# A nanobody against a nuclear transport factor 2 family protein

The surface covered by this nanobody consisted of a helix and a neighbouring strand on its target, a nuclear transport factor 2 family protein. The helix presented both nonpolar and charged side chains, while the strand also offered backbone groups for hydrogen bonding.

Target sequence: MSWCMGAEGSLSIIGVDIMQDVKAITALIERYFDATYRGDVALLRSVFDPRARVIGEINGVPYAKHIDEYLAGVAGRQSPEEVGDPVVMTLLALDVQHTIAMVKLHVQMLGFNYYNFFSLVRQQRAWRVMTKTLTHQP

Starting nanobody: QVQLQESGGGLVQAGGSLRLSCAASGSISSITLVGWYRQAPGKQREFVAISNGDFTSYAGSVKGRFTISRDNAKNTVYLQMNSLEPEDTAVYYCNVFQSAKDYWGQGTQVTVSA

The predicted pose of the binder on its target:
Amino acid sequence: MSWCMGAEGSLSIIGVDIMQDVKAITALIERYFDATYRGDVALLRSVFDPRARVIGEINGVPYAKHIDEYLAGVAGRQSPEEVGDPVVMTLLALDVQHTIAMVKLHVQMLGFNYYNFFSLVRQQRAWRVMTKTLTHQP
Amino acid sequence: QVQLQESGGGLVQAGGSLRLSCAASGSISSITLVGWYRQAPGKQREFVAISNGDFTSYAGSVKGRFTISRDNAKNTVYLQMNSLEPEDTAVYYCNVFQSAKDYWGQGTQVTVSA
Repeated sequence: MSWCMGAEGSLSIIGVDIMQDVKAITALIERYFDATYRGDVALLRSVFDPRARVIGEINGVPYAKHIDEYLAGVAGRQSPEEVGDPVVMTLLALDVQHTIAMVKLHVQMLGFNYYNFFSLVRQQRAWRVMTKTLTHQP
Repeated sequence: QVQLQESGGGLVQAGGSLRLSCAASGSISSITLVGWYRQAPGKQREFVAISNGDFTSYAGSVKGRFTISRDNAKNTVYLQMNSLEPEDTAVYYCNVFQSAKDYWGQGTQVTVSA
């Protein structure tokens, strides 16, 4: 969708909506990082769509959980903050197409290199993670 | 709280190059959106470049001539401006979007003479 503003703003560029989407997704990823670091389950839940799935491989074993099961696991273990683990998260890639997006993250945590591929949807002007696909290496 | 200070502006002839720097006080996260905006006299502030991770986006008028980059070790964001044109004359502002807030520098003047 594209639109132009009148003389008050030079929004004849079509990228105004994509800028707001990029900011919203960046803020969502920052919230994901903070919630993961602190083990804040309520905050972490706010990142995901209620139907979200977390899928991939942990320690060589297939991993597949609905978001509620995933969050219960987070609640049941010590957070990186609690154990003093320095967590480093890097945004590797971001692609936004209208109402969907993907994000690739590298997360150094607890001595492992995690790679997270997020698929995201925008619904009612809010971005949420629909799928977190993950793996890790030492 | 992030405070930003731009430098590297000045007077340059058309076809020339400048490199702007934006030093941040306080840590800029590796997942933060950084950017450059500009405001010419009598005009609205306009987007120039943004970046986070491998994602970059440029205004059409500067694409291919300007390059945004960052040095996390120096907590600094850069804008390399090549093939400058008189229409690039403006005050250039550094921007960081972090923790759902925009942080702005005070700006640095770039003047491109014909």

All structures and changes in binding described here were computed, not measured. Numbering runs sequentially along each chain and follows no antibody scheme. Each mutant was made from, and compared with, the best design up to that point, called the working design.

## CDR1 and CDR3 along the helix and strand

The first mutant was Ile31→Glu/Phe97→Tyr/Asp102→Gln. In CDR1, Ile31 had nestled among the target's Ile29, Glu30, Met89, Thr90 and Leu91. In CDR3, Phe97 had rested on target Lys23 and Ala27, and Asp102 had formed a salt bridge with that lysine. Compared with the starting design, this mutant showed a large loss of predicted affinity. It could not be placed reliably on the target. Burying a charge, adding a hydroxyl and removing a salt bridge were all plausible causes, but could not be separated.

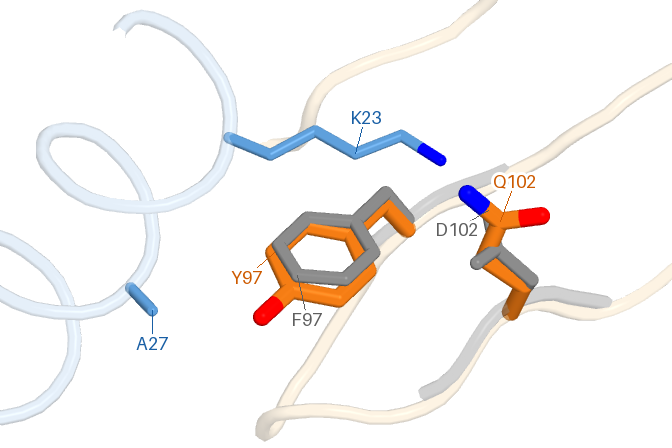
Phe97→Tyr and Asp102→Gln are laid onto the earlier pose beside target Lys23 and Ala27, with old side chains gray, new ones orange and target residues blue. The close-ups each come from a single predicted structure, whose polar contacts are dashed; the text counts only contacts that most of the models share.

Phe97→Ser changed only the residue lying against target Lys23 and Ala27. Were the binder to take on this change, the predicted result would be a severe loss of binding. No dependable pose emerged. A phenyl ring can cover the hydrocarbon stem of a lysine, and serine was probably too small and polar to do so.

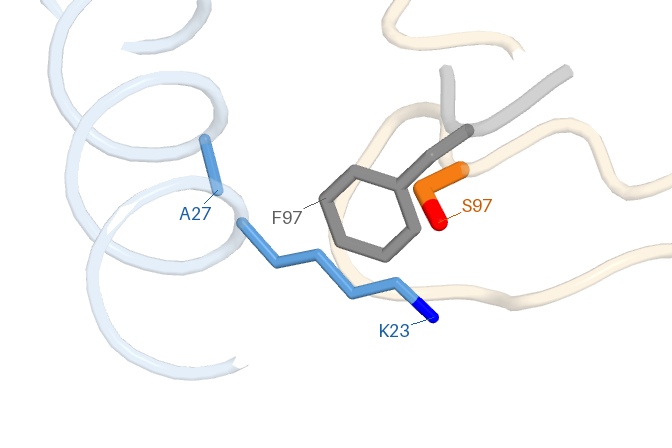
Phe97→Ser is shown with target Lys23 and Ala27.

Ser30→Met/Ser99→Thr altered both loops. Ser30 had hydrogen-bonded to the backbone of target Met89, and the backbone of Ser99 to target Glu30. Computed binding strength seemed higher than for the starting design, and this mutant became the working design. Met30 lay against target Thr90 and made a backbone-to-backbone hydrogen bond with Leu91, while Thr99 kept the bond to target Glu30. Closer pairing with the strand was a likely reason, although neither change was made alone.

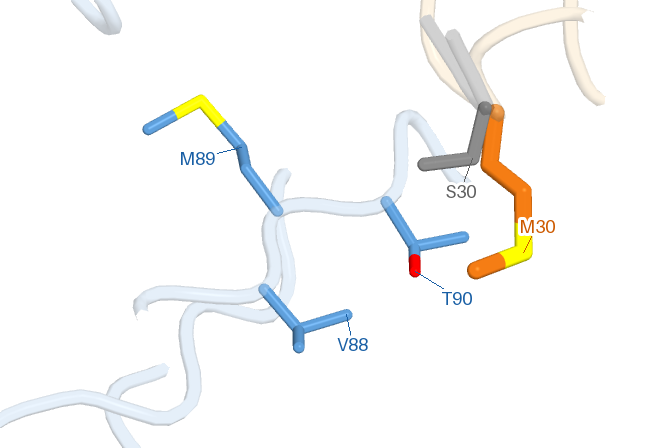
Ser30→Met is shown with target Val88, Met89 and Thr90.

Met30→Gln put a polar side chain of similar length in place of the methionine that met target Thr90 and Leu91. Predicted binding deteriorated after this change. Gln30 only grazed the strand. In CDR2, Asn52 lost its hydrogen bond to target Thr26, and Asp54 lost its hold on target Leu92 and Ala93. Methionine's nonpolar contact may therefore have helped to seat the neighbouring loop as well.

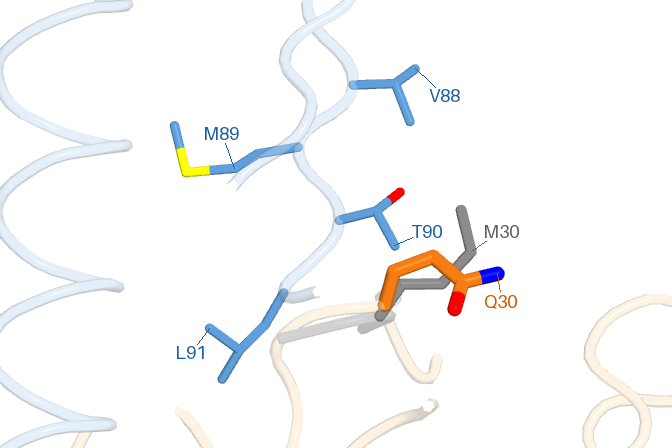
Met30→Gln is shown with target Val88, Met89, Thr90 and Leu91.

Gln98→Arg changed a CDR3 residue that only brushed target Glu30. The prediction here was for weaker binding. Despite its opposite charge, arginine formed no salt bridge with the glutamate. The backbone bonds from Met30 to target Leu91 and from Asp54 to target Leu92 disappeared, and Asp54 bonded to Leu91 instead. The cost seemed to arise indirectly, through altered pairing along the strand.

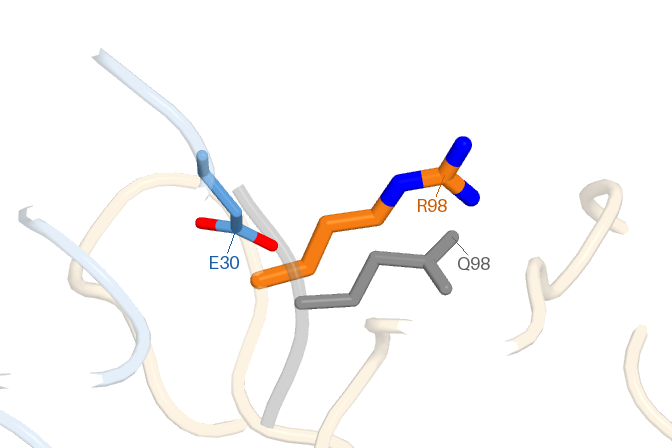
Gln98→Arg is shown with target Glu30.

Ile31→Asn replaced the side chain lodged between Ile29 and Glu30 of the target helix and Met89, Thr90 and Leu91 of its strand. When assessed, this mutant was predicted to fall far short of the working design. It had no trustworthy placement. The largely nonpolar site probably could not compensate an amide for the water it would shed on burial.

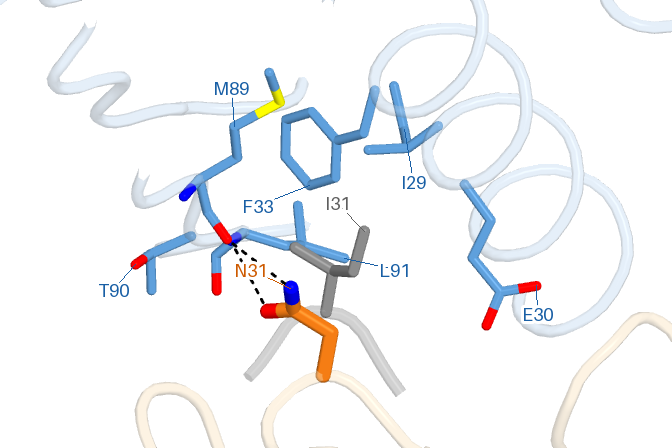
Ile31→Asn is shown among target Ile29, Glu30, Phe33, Met89, Thr90 and Leu91.

Phe97→Trp/Ala100→Gly changed the ring on target Lys23 and a CDR3 alanine in marginal contact with target Glu30. Relative to the working design, the mutant showed a steep drop in computed affinity. Its position on the target was uncertain. Tryptophan may have been too bulky, or glycine may have made the loop too flexible.

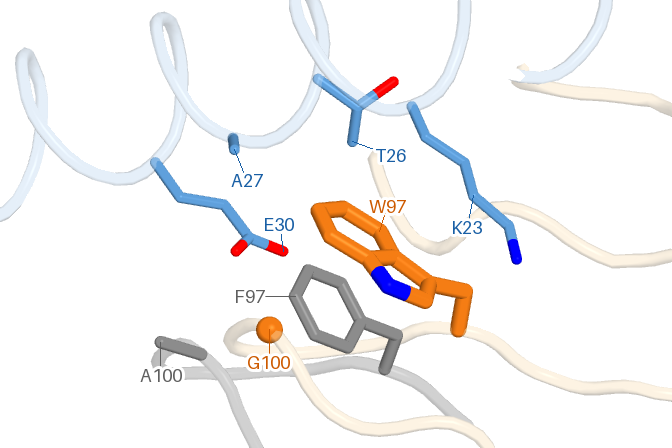
Phe97→Trp and Ala100→Gly are shown with target Lys23, Thr26, Ala27 and Glu30.

Ser29→Asn concerned a CDR1 residue with no persistent target contact. Taking on this change was predicted to improve binding, and it was carried forward. Asn29 hydrogen-bonded to target Glu30, although Ile31 lost contact with target Thr90. The longer amide presumably reached a carboxylate that serine could not.

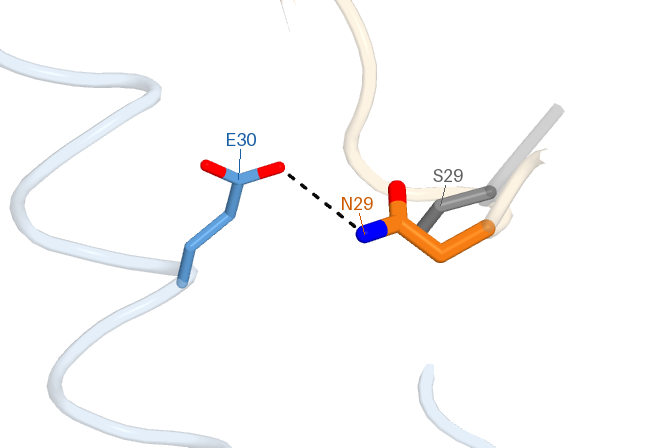
Ser29→Asn is shown with target Glu30.

## CDR2 and its neighbours at the strand

In Met30→Ser/Asp54→Glu, both original residues had engaged the strand. Met30 had touched target Thr90 and bonded to Leu91, while Asp54 had touched target Ala93 and bonded to the backbones of Leu92 and Leu94. Modelled binding deteriorated after these changes. The binder shifted, with Ser30 bonding to the backbone of target Met89 and Glu54 lying against target Thr90 and Leu92. Loss of the methionine's packing may have contributed, but the effects of the two changes were entangled.

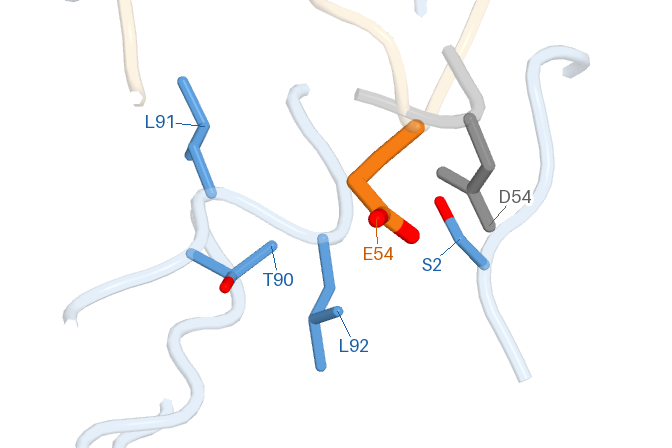
Asp54→Glu is shown near target Thr90, Leu91 and Leu92, with the old binder laid onto the new pose.

Gly53→Val/Asp54→Asn changed the same aspartate and a glycine that skimmed target Leu91 and Leu92. The computed verdict was much weaker binding. No convincing pose was found. Glycine allows tight turns and close approach, so a branched valine might have distorted the loop, though the asparagine could also have been responsible.

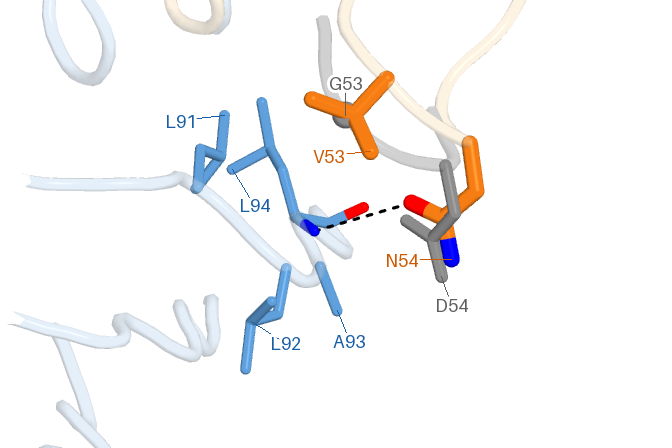
Gly53→Val and Asp54→Asn are shown with target Leu91, Leu92, Ala93 and Leu94.

## Around the start of the helix

Ile50→Phe/Phe97→Tyr enlarged the binder residues that touched target Met19 and Lys23, respectively. On assessment, this mutant was predicted to underperform the working design by a wide margin. It could not be positioned with confidence, and crowding at either site was possible. Every mutant replacing Phe97 had fared badly, although only serine had been examined alone.

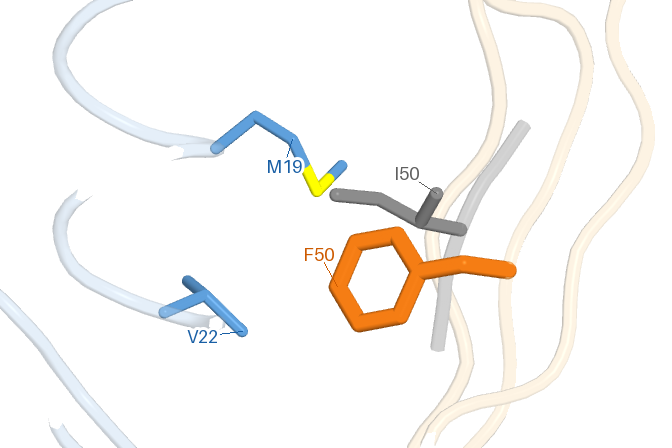
Ile50→Phe is shown with target Met19 and Val22.

Leu33→Met/Asn52→Thr changed a CDR1 leucine against target Val22 and Lys23, and an asparagine that bonded to target Thr26 and touched Leu91. Compared with the working design, the mutant showed essentially no change in predicted affinity and was not kept. Met33 preserved the leucine's contacts, Thr52 touched target Thr26 without the hydrogen bond, and Phe55 lost contact with target Ile18. These positions appeared to tolerate side chains of similar character.

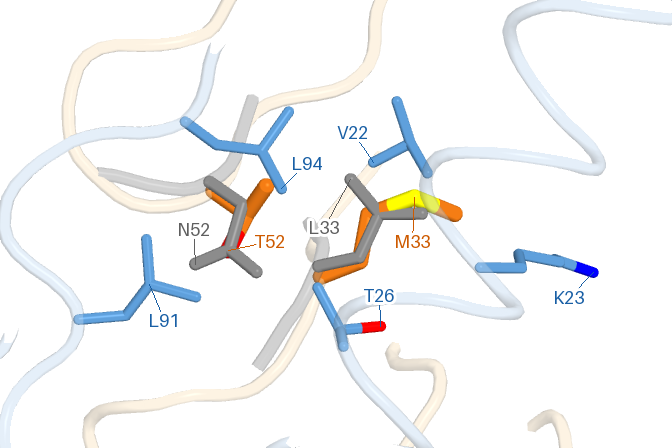
Leu33→Met and Asn52→Thr are shown with target Val22, Lys23, Thr26, Leu91 and Leu94.

Phe55→Tyr added a hydroxyl to the CDR2 ring that sat among target Ile18, Val22 and Leu94. Were the binder to adopt it, the expected result would be a large loss of binding. Tyr55 still met Val22 and Leu94 but no longer Ile18. Farther away, Asn29 and Met30 lost their hydrogen bonds to the target, and Ile31 parted from target Phe33. Accommodating a hydroxyl in this nonpolar patch may have nudged CDR1 out of place.

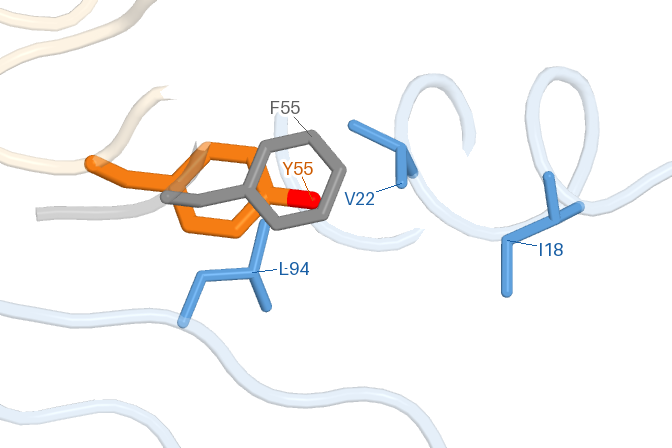
Phe55→Tyr is shown with target Ile18, Val22 and Leu94.

## The groove between helix and strand, and its flank

Ile31→Phe/Val34→Met/Asp54→Glu spanned CDR1 and CDR2. Ile31 had touched target Ile29, Glu30, Phe33, Met89 and Leu91, Val34 had made no lasting contact, and Asp54 had held the target strand from Leu92 to Leu94. Predicted binding strength seemed far higher than for the working design, and all three changes were kept.

In a shifted pose, Phe31 met target Ile29, Glu30, Phe33 and Met89, Glu54 lay on target Thr90 and Leu92, and Met34 still had no steady partner. Met30 gave up target Thr90 and Leu91 for Phe33, Val88 and Met89. A larger hydrophobic cluster around Phe31 was a plausible explanation, especially as Glu54 had also appeared in a less favorable mutant, but no single change could be credited.

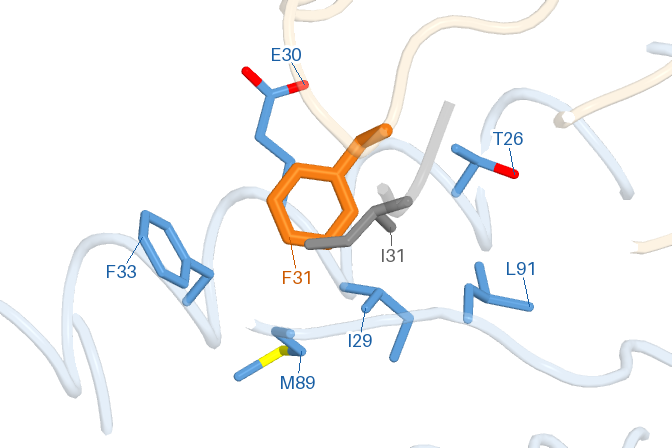
Ile31→Phe is shown among target Thr26, Ile29, Glu30, Phe33, Met89 and Leu91.

Thr56→Asp/Ser57→Leu changed a CDR2 threonine that scarcely reached target Trp3 and a serine with no consistent contact. Predicted binding improved after these changes, and both were retained. The pose moved again, and Leu57 settled against target Val22, while Asp56 made no stable contact. Leucine probably extended the nonpolar coverage of the helix, though its effect was not isolated.

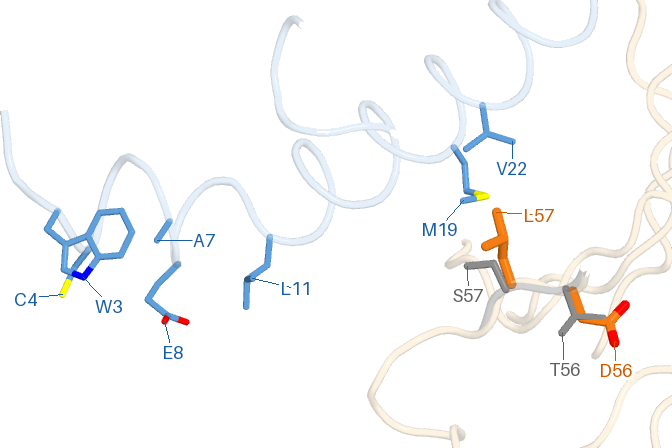
Thr56→Asp and Ser57→Leu are shown with target residues including Trp3, Met19 and Val22.

## What the target surface favored

The best design overall carried Ser29→Asn/Ser30→Met/Ile31→Phe/Val34→Met/Asp54→Glu/Thr56→Asp/Ser57→Leu/Ser99→Thr. It was predicted to bind far better than the start, and its interface was modelled with confidence.

Final nanobody: QVQLQESGGGLVQAGGSLRLSCAASGSINMFTLMGWYRQAPGKQREFVAISNGEFDLYAGSVKGRFTISRDNAKNTVYLQMNSLEPEDTAVYYCNVFQTAKDYWGQGTQVTVSA

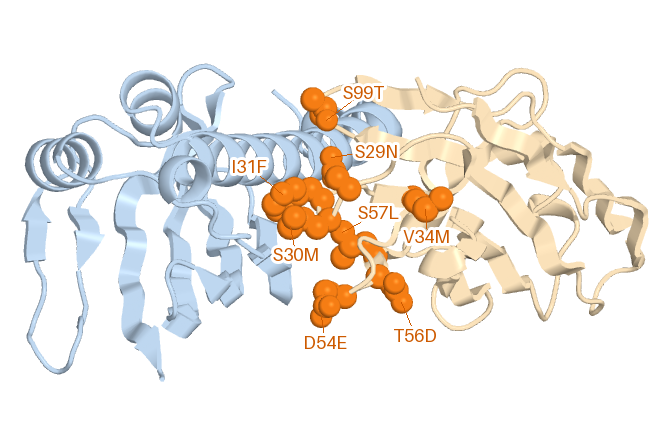
The whole final complex is shown with the target pale blue, the binder pale orange and side chains that differ from the start as orange spheres.

The predictions favored a largely nonpolar interface. The binder's Met30 and Phe31 covered target Phe33 and Met89, while Phe55 lay along the target strand from Leu91 to Leu94. On the helix, Phe47 and Ile50 covered target Met19, Leu57 met target Val22, and Phe97 rested on target Lys23 and Ala27.

The favored design also gave the target's charges polar partners: Asn29 and Thr99 for target Glu30, and Asp102, Tyr37 and Asn95 for target Lys23. Binder positions 33 and 52 tolerated a conservative pair of changes, and the particular backbone bonds to the strand varied with the pose.

The predictions argued against polar replacements at binder positions 30 and 31, a hydroxyl on the ring at 55, serine at 97 and arginine at 98. Larger residues at 50, 53 and 97, glycine at 100 and removal of the charge at 102 were also suspect, though they were seen only in combination with other changes.